# A nanobody interface, one side chain at a time

The starting design is a 119-residue nanobody that lies across strands and adjoining loops of its target, a carboxypeptidase regulatory-like domain-containing protein from Natronococcus. All structures and binding effects described here are computed, not measured.

Target sequence: MRTTRSLVLEVDTDEVLLGEPVTVRVRDRLQNPIEGVTVSSRRKAVRTDETGRCQLTFHAPGLWSLTATKSSEGELTYRPATALIRAVTRPAMAQRVRRIAACSE

Starting design: EVQLVESGGGVVQPGGSLRLSCAASGSNFDLLIMYWYRQAAGIERELIATIFHDGDTNYVDSVKGRFTISRDNSENTMYLQMNSLRAEDTGLYYCAAIAEVRGDLYQYWGQGTLVTVSS

The predicted pose of the binder on its target:
Amino acid sequence: MRTTRSLVLEVDTDEVLLGEPVTVRVRDRLQNPIEGVTVSSRRKAVRTDETGRCQLTFHAPGLWSLTATKSSEGELTYRPATALIRAVTRPAMAQRVRRIAACSE
Amino acid sequence: EVQLVESGGGVVQPGGSLRLSCAASGSNFDLLIMYWYRQAAGIERELIATIFHDGDTNYVDSVKGRFTISRDNSENTMYLQMNSLRAEDTGLYYCAAIAEVRGDLYQYWGQGTLVTVSS
């Protein structure tokens, strides 16, 4: 019997600070965590642990694409997933907040 | 460490076929997870196909049934056979590989090869 599980990539926030570890979670559509998923960014990849989690750190600002893939297990296949995350510097984040406040005066 | 060189891009008519190659060096090819990505103008590059070290494969829905990823471990080369090409398949095609180095995983990229589908 052939079964397809869709991978779902989740991050706590769509913006992260450079140098700070970010937890990424992978689950199926039934909220079950999925172990052994390869989560890759442009230069690095990590594998999810038994709780479906892994950590990534970004060292350059910008918009980063994350890709999740996993090899089939017998008749069970995995549909890959993609997510976007933005890495920012701490001064840039604080500066953006200051500009917004100035505009609303 | 891992070096990837794509070839085989070109201009082809809709409905035509094209075969891309990705030659790899600098690591044990048998242990790589390898990928094809494509990037159309003005869009983030997207994963289209994966081949794992054991030969298992994955495809995104838009190419399933038309594209076939394969590897030849004796030639250290991955291939993408593209059939029934459409105008929306036009783009820059990249190969990528994940290798383990001292317990960490790293992703490496080729330079890209251009595929143009036009009548």

Numbering runs sequentially along each chain, without an antibody scheme. In the binder's CDR1, Y35 hydrogen-bonds to target T69. In CDR2, F52 rests against target T69, K70 and S71, and D56 hydrogen-bonds to target S72. CDR3 follows another stretch, where L105 and Q107 pair their backbones with target A45 and R43, respectively. The framework also takes part: L47 touches target T67 and P80, D61 forms a salt bridge with target R79, and W109 meets target R42.

Each mutant carries one swap and is ranked against the best design so far, from which it is made.

## The CDR2 face

I'd call F52H a predicted loser for binding the target. The phenyl ring it removes covers target T69, K70 and S71, and the histidine mutant cannot be placed reliably on the target. A smaller, more polar ring may suit this patch less well, and F52 stays.

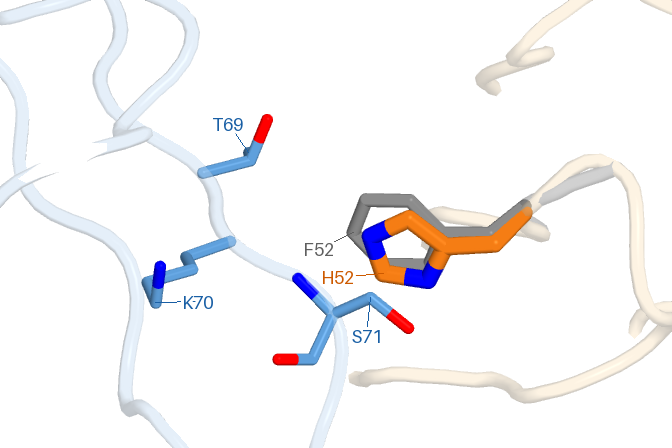
F52H laid onto the earlier design's pose, with the old side chain gray, the new one orange and target T69, K70 and S71 blue. Throughout, dashed lines are the polar contacts of just the one model drawn; the text goes by what most predictions agree on, which may be fewer bonds.

Relative to the best design so far, N58W is predicted to favor complex formation greatly. Asparagine only grazes target K70, Y78, R79 and P80, whereas tryptophan settles against P80, although binder L47 loses contact with target T67. Aromatic faces pack well on proline rings, which plausibly explains the gain. W58 is carried forward.

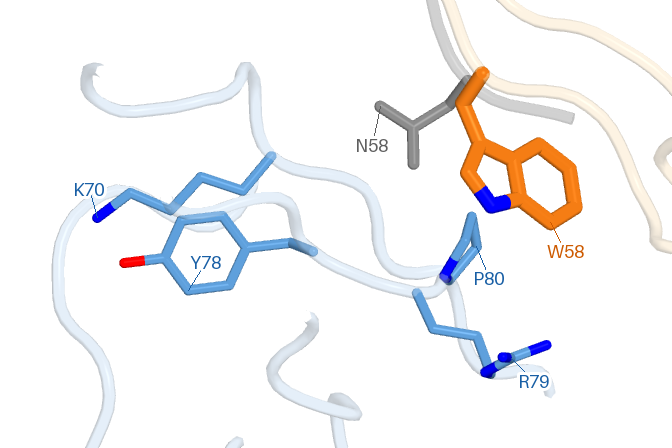
N58W beside target K70, Y78, R79 and P80.

## The CDR3 backbone pairing and the target's serine loop

The computed effect of L105G on binding is strongly negative. In CDR3, leucine bonds through its backbone to target A45 and lies against A45, V46 and R47. The glycine mutant has no dependable pose. Glycine could make the same backbone bond, so lost packing and added flexibility are the likely costs.

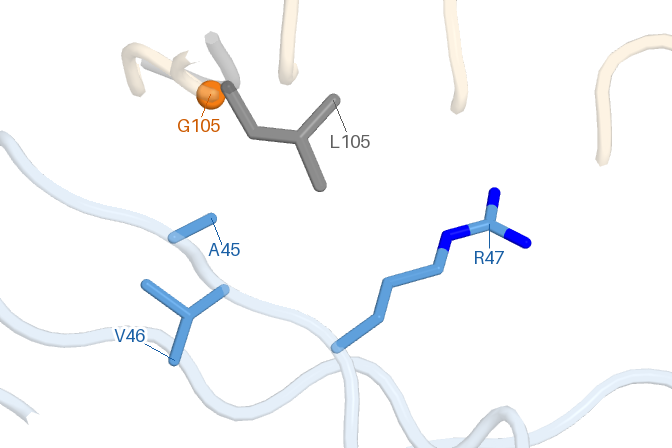
L105G beside target A45, V46 and R47.

With Q107W, interaction with the target is expected to be heavily disfavored. Glutamine hydrogen-bonds to target S40 while resting on R43 and pairing with its backbone. With tryptophan, the binder's placement becomes uncertain, perhaps because the bulky ring cannot fit where the backbones approach so closely.

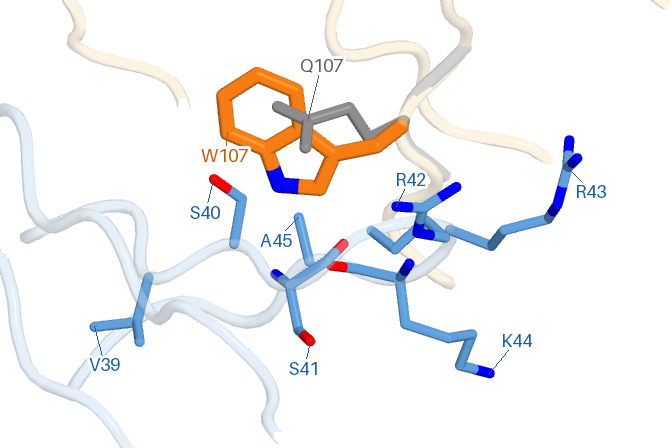
Q107W laid onto the earlier design's pose, beside target V39 through A45.

In the D56S mutant, the binder's modelled hold on the target is stronger. Aspartate in this CDR2 position hydrogen-bonds to the side chain and backbone of target S72, while serine merely brushes S71 and S72, so local contacts do not explain the gain. Elsewhere, binder Q107 gains a hydrogen bond to the backbone of target R42, and binder R45 no longer holds its like charge near that arginine. Either may help. S56 is kept.

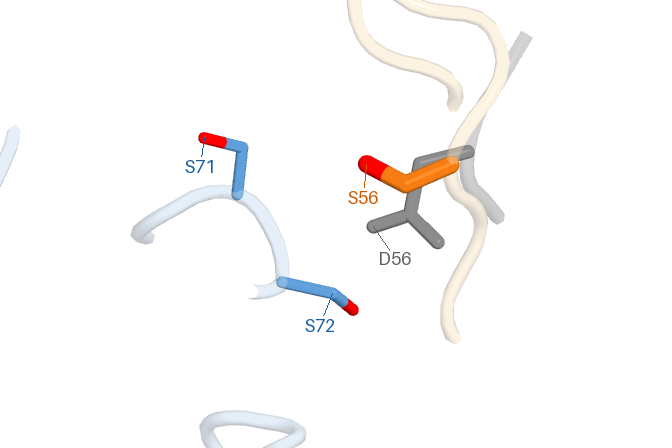
D56S beside target S71 and S72.

L105M brings no appreciable predicted change from the best design so far. Methionine reproduces leucine's backbone bond to target A45 and its packing along A45, V46 and R47, though binder Q107 loses its bond to target R42. A similarly sized nonpolar side chain apparently does the same job. Leucine stays.

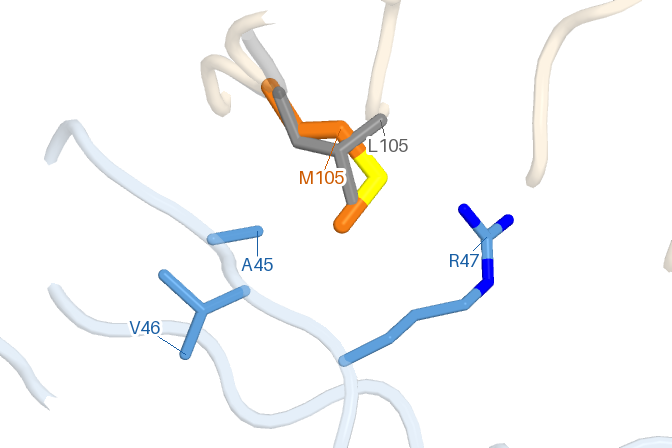
L105M beside target A45, V46 and R47.

F52N is a heavy loser for predicted binding. The ring over target T69, K70 and S71 gives way to a small amide, and no trustworthy arrangement of the complex emerges. As with histidine, the loss of nonpolar surface is a likely cause.

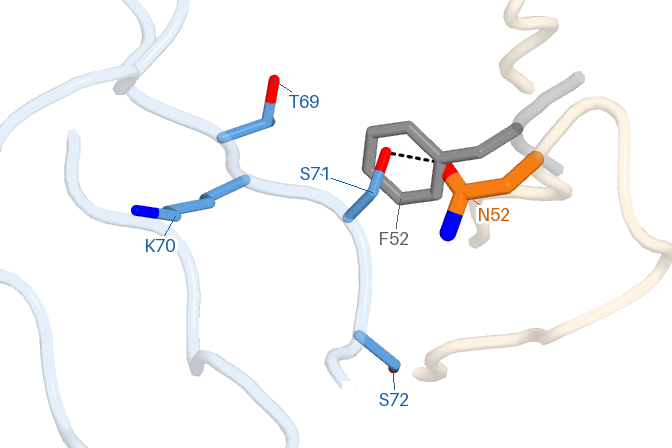
F52N beside target T69, K70, S71 and S72.

Compared with the best design so far, Q107Y seems in the model to disfavor complex formation sharply. Glutamine here hydrogen-bonds to target S40 and the backbones of R42 and R43, whereas the tyrosine mutant finds no convincing position. Despite its hydroxyl, a rigid ring probably cannot copy the geometry of a slender, flexible amide side chain.

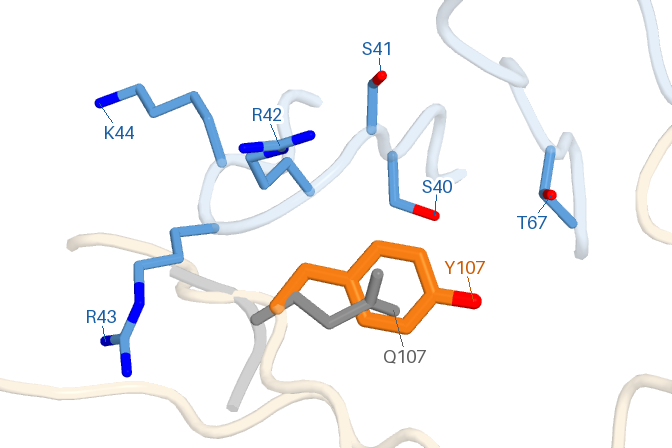
Q107Y beside target S40 through K44 and T67.

## In and around the CDR2 and CDR3 contacts

The predicted effect of H53P on binding is positive. Neither histidine nor proline keeps a steady contact with the target, but nearby binder S56 now packs against target S72. Proline restricts the backbone and may hold CDR2 in a useful shape, which would let it help from outside the interface. P53 joins W58 and S56.

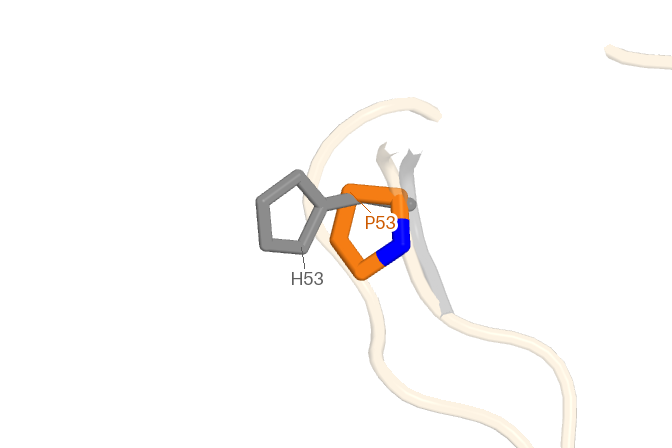
H53P, with no target residue close enough to be drawn.

With F52D, the modelled interaction is disfavored. Aspartate still touches target S71 and hydrogen-bonds to S72, but gives up the ring's packing on T69 and K70. Binder I33 gains contact with target K70 and S71, and binder Y37 bonds to target T67. Meanwhile, binder S56 loses its packing on target S72 and its hydrogen bond to that residue's backbone, and binder D61 loses its salt bridge to target R79. The new contacts apparently fail to repay the losses.

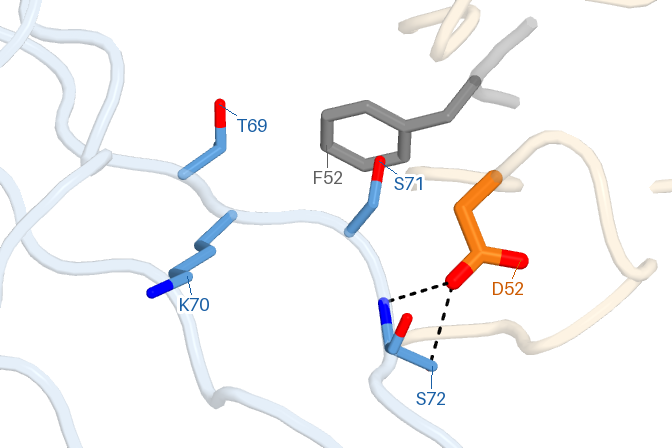
F52D beside target T69, K70, S71 and S72.

In the Q107E mutant, the binder's hold is predicted to be weaker. Glutamate keeps glutamine's hydrogen bonds to target S40, R42 and R43 and adds packing on R42, so the contacts leave the decline unexplained. An acid near arginines looks attractive, but no salt bridge appears, and partly burying its charge may be costly.

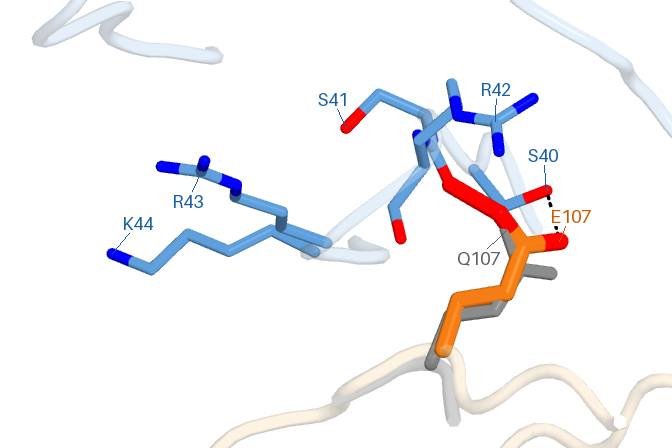
Q107E beside target S40 through K44.

L105M, now made alongside P53, is computed to be about level with the best design so far. Methionine again preserves the backbone pairing with target A45 and the packing from A45 to R47. Binder Q107 trades a bond to the backbone of target R42 for one to that of S41, apparently an even exchange. Leucine is retained.

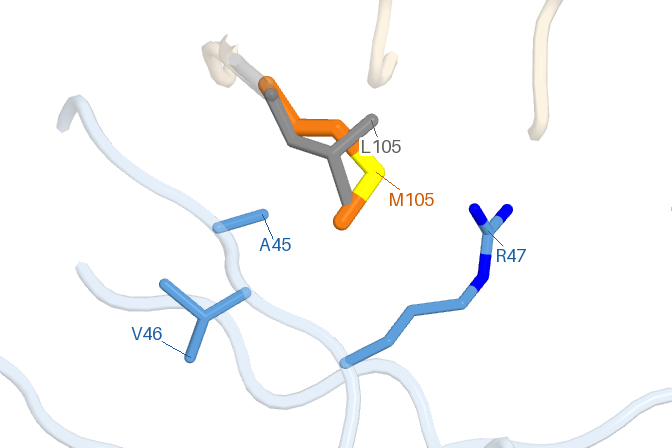
L105M with target A45, V46 and R47.

I'd count F52Y a loser for predicted binding. Tyrosine stays against target K70 and S71 and adds a hydrogen bond to the K70 backbone, but no longer packs on T69. Binder S56 also lets go of target S72. Accommodating the hydroxyl may shift the ring and its loop enough to outweigh the added bond.

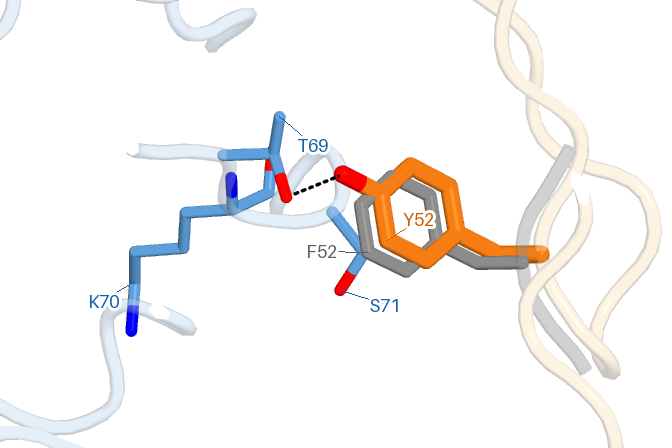
F52Y beside target T69, K70 and S71.

## The CDR2 flank and CDR1

Set against the best design so far, W58L is expected to disfavor complex formation. Leucine still meets target P80, but binder S56 loses its contacts with target S72, and binder Q107 its bond to target R42. Hydrogen bonds appear from binder Y37 to target T67 and from binder D54 and S56 to target S71. Tryptophan's broad face probably seats the binder better than a smaller, branched side chain.

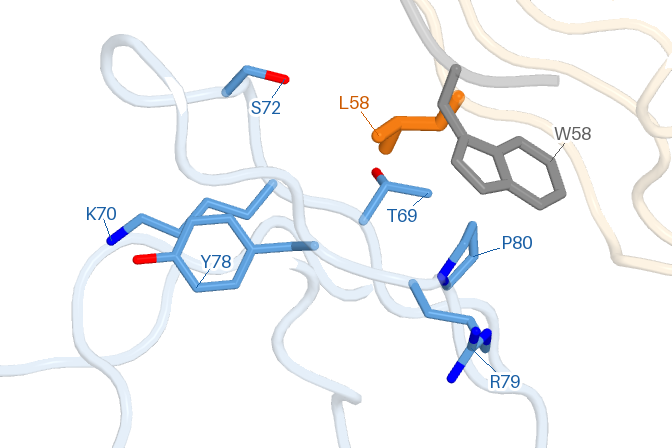
W58L beside target T69, K70, S72, Y78, R79 and P80.

The modelled effect of S56G on binding is negative. Serine lies against target S72 and bonds to its backbone, while glycine makes no lasting contact. Binder D54 gains a bond to target S71, but binder F52 slips off target T69, suggesting that a looser CDR2 positions the ring less well.

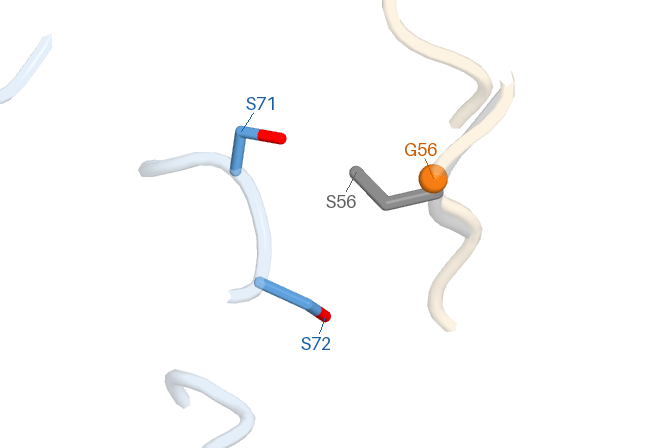
S56G beside target S71 and S72.

With S56Q, interaction is predicted to be strongly disfavored. Glutamine only skims target S71 and S72, forfeiting serine's bond and packing, and binder F52 again leaves target T69. Taken with aspartate and glycine, this suggests a preference for a short, neutral, polar side chain.

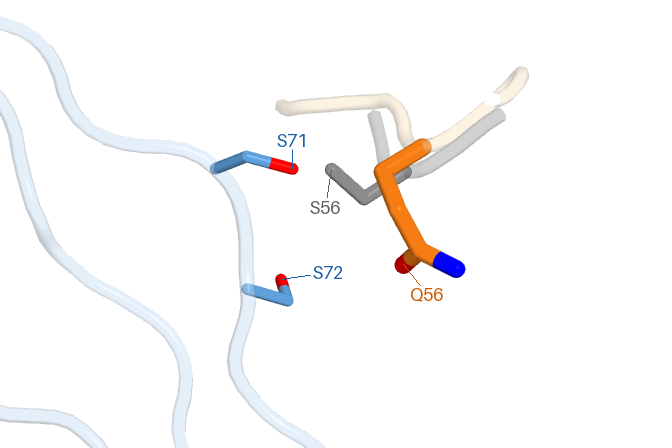
S56Q beside target S71 and S72.

In the I33D mutant, the binder's computed hold is far weaker. This CDR1 swap exchanges packing on target T38 for a salt bridge with target R47. Binder I98 picks up contact with T38, but binder F52 loses target T69 and binder S56 loses target S72. The charge pair may come at the price of both nonpolar packing and the fit of CDR2.

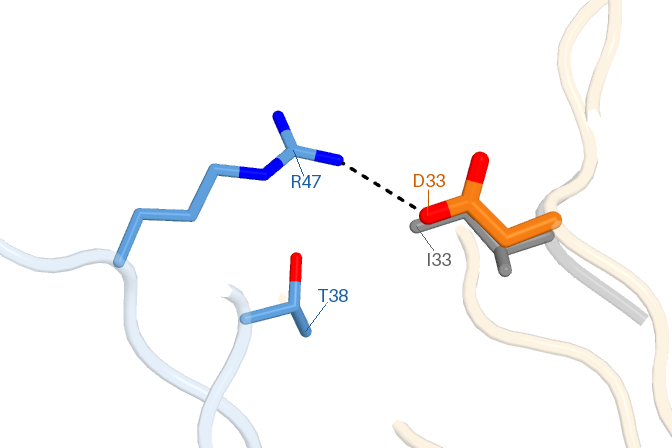
I33D beside target T38 and R47.

## What this target wants from a binder

The top design in the series combines H53P, D56S and N58W. Its predicted binding ranks far above that of the start, and its interface is modelled with confidence.

Final design: EVQLVESGGGVVQPGGSLRLSCAASGSNFDLLIMYWYRQAAGIERELIATIFPDGSTWYVDSVKGRFTISRDNSENTMYLQMNSLRAEDTGLYYCAAIAEVRGDLYQYWGQGTLVTVSS

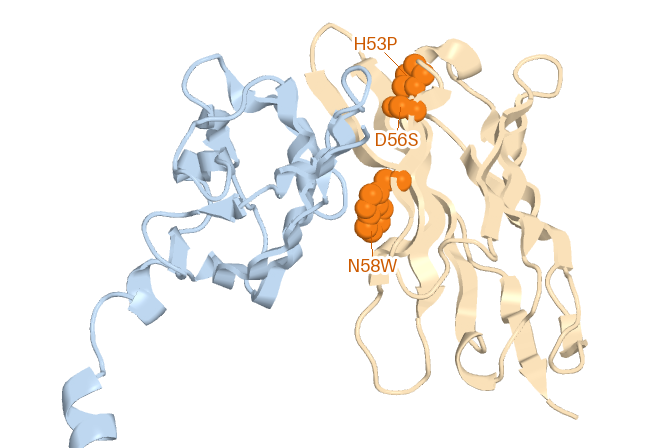
The whole final complex, with the target pale blue, the binder pale orange and the side chains that differ from the start as orange spheres.

In CDR2, the predictions favor phenylalanine at binder position 52 over target T69 to S71, tryptophan at 58 against target P80, and serine at 56 beside target S72, with proline at 53 perhaps shaping the loop. In CDR3, they favor backbone pairing with the target, supported by leucine or methionine at 105 and glutamine at 107. In CDR1, they prefer isoleucine to aspartate at 33, next to target T38. Binder Y35, L47, D61, I98 and W109 also make contact, though no mutant tests them.

The predictions argue against more polar replacements at 52, a smaller side chain at 58, glycine at 56 or 105, larger side chains at 56, and aromatic or acidic residues at 107. They also caution against buying a hydrogen bond or salt bridge at the expense of existing packing.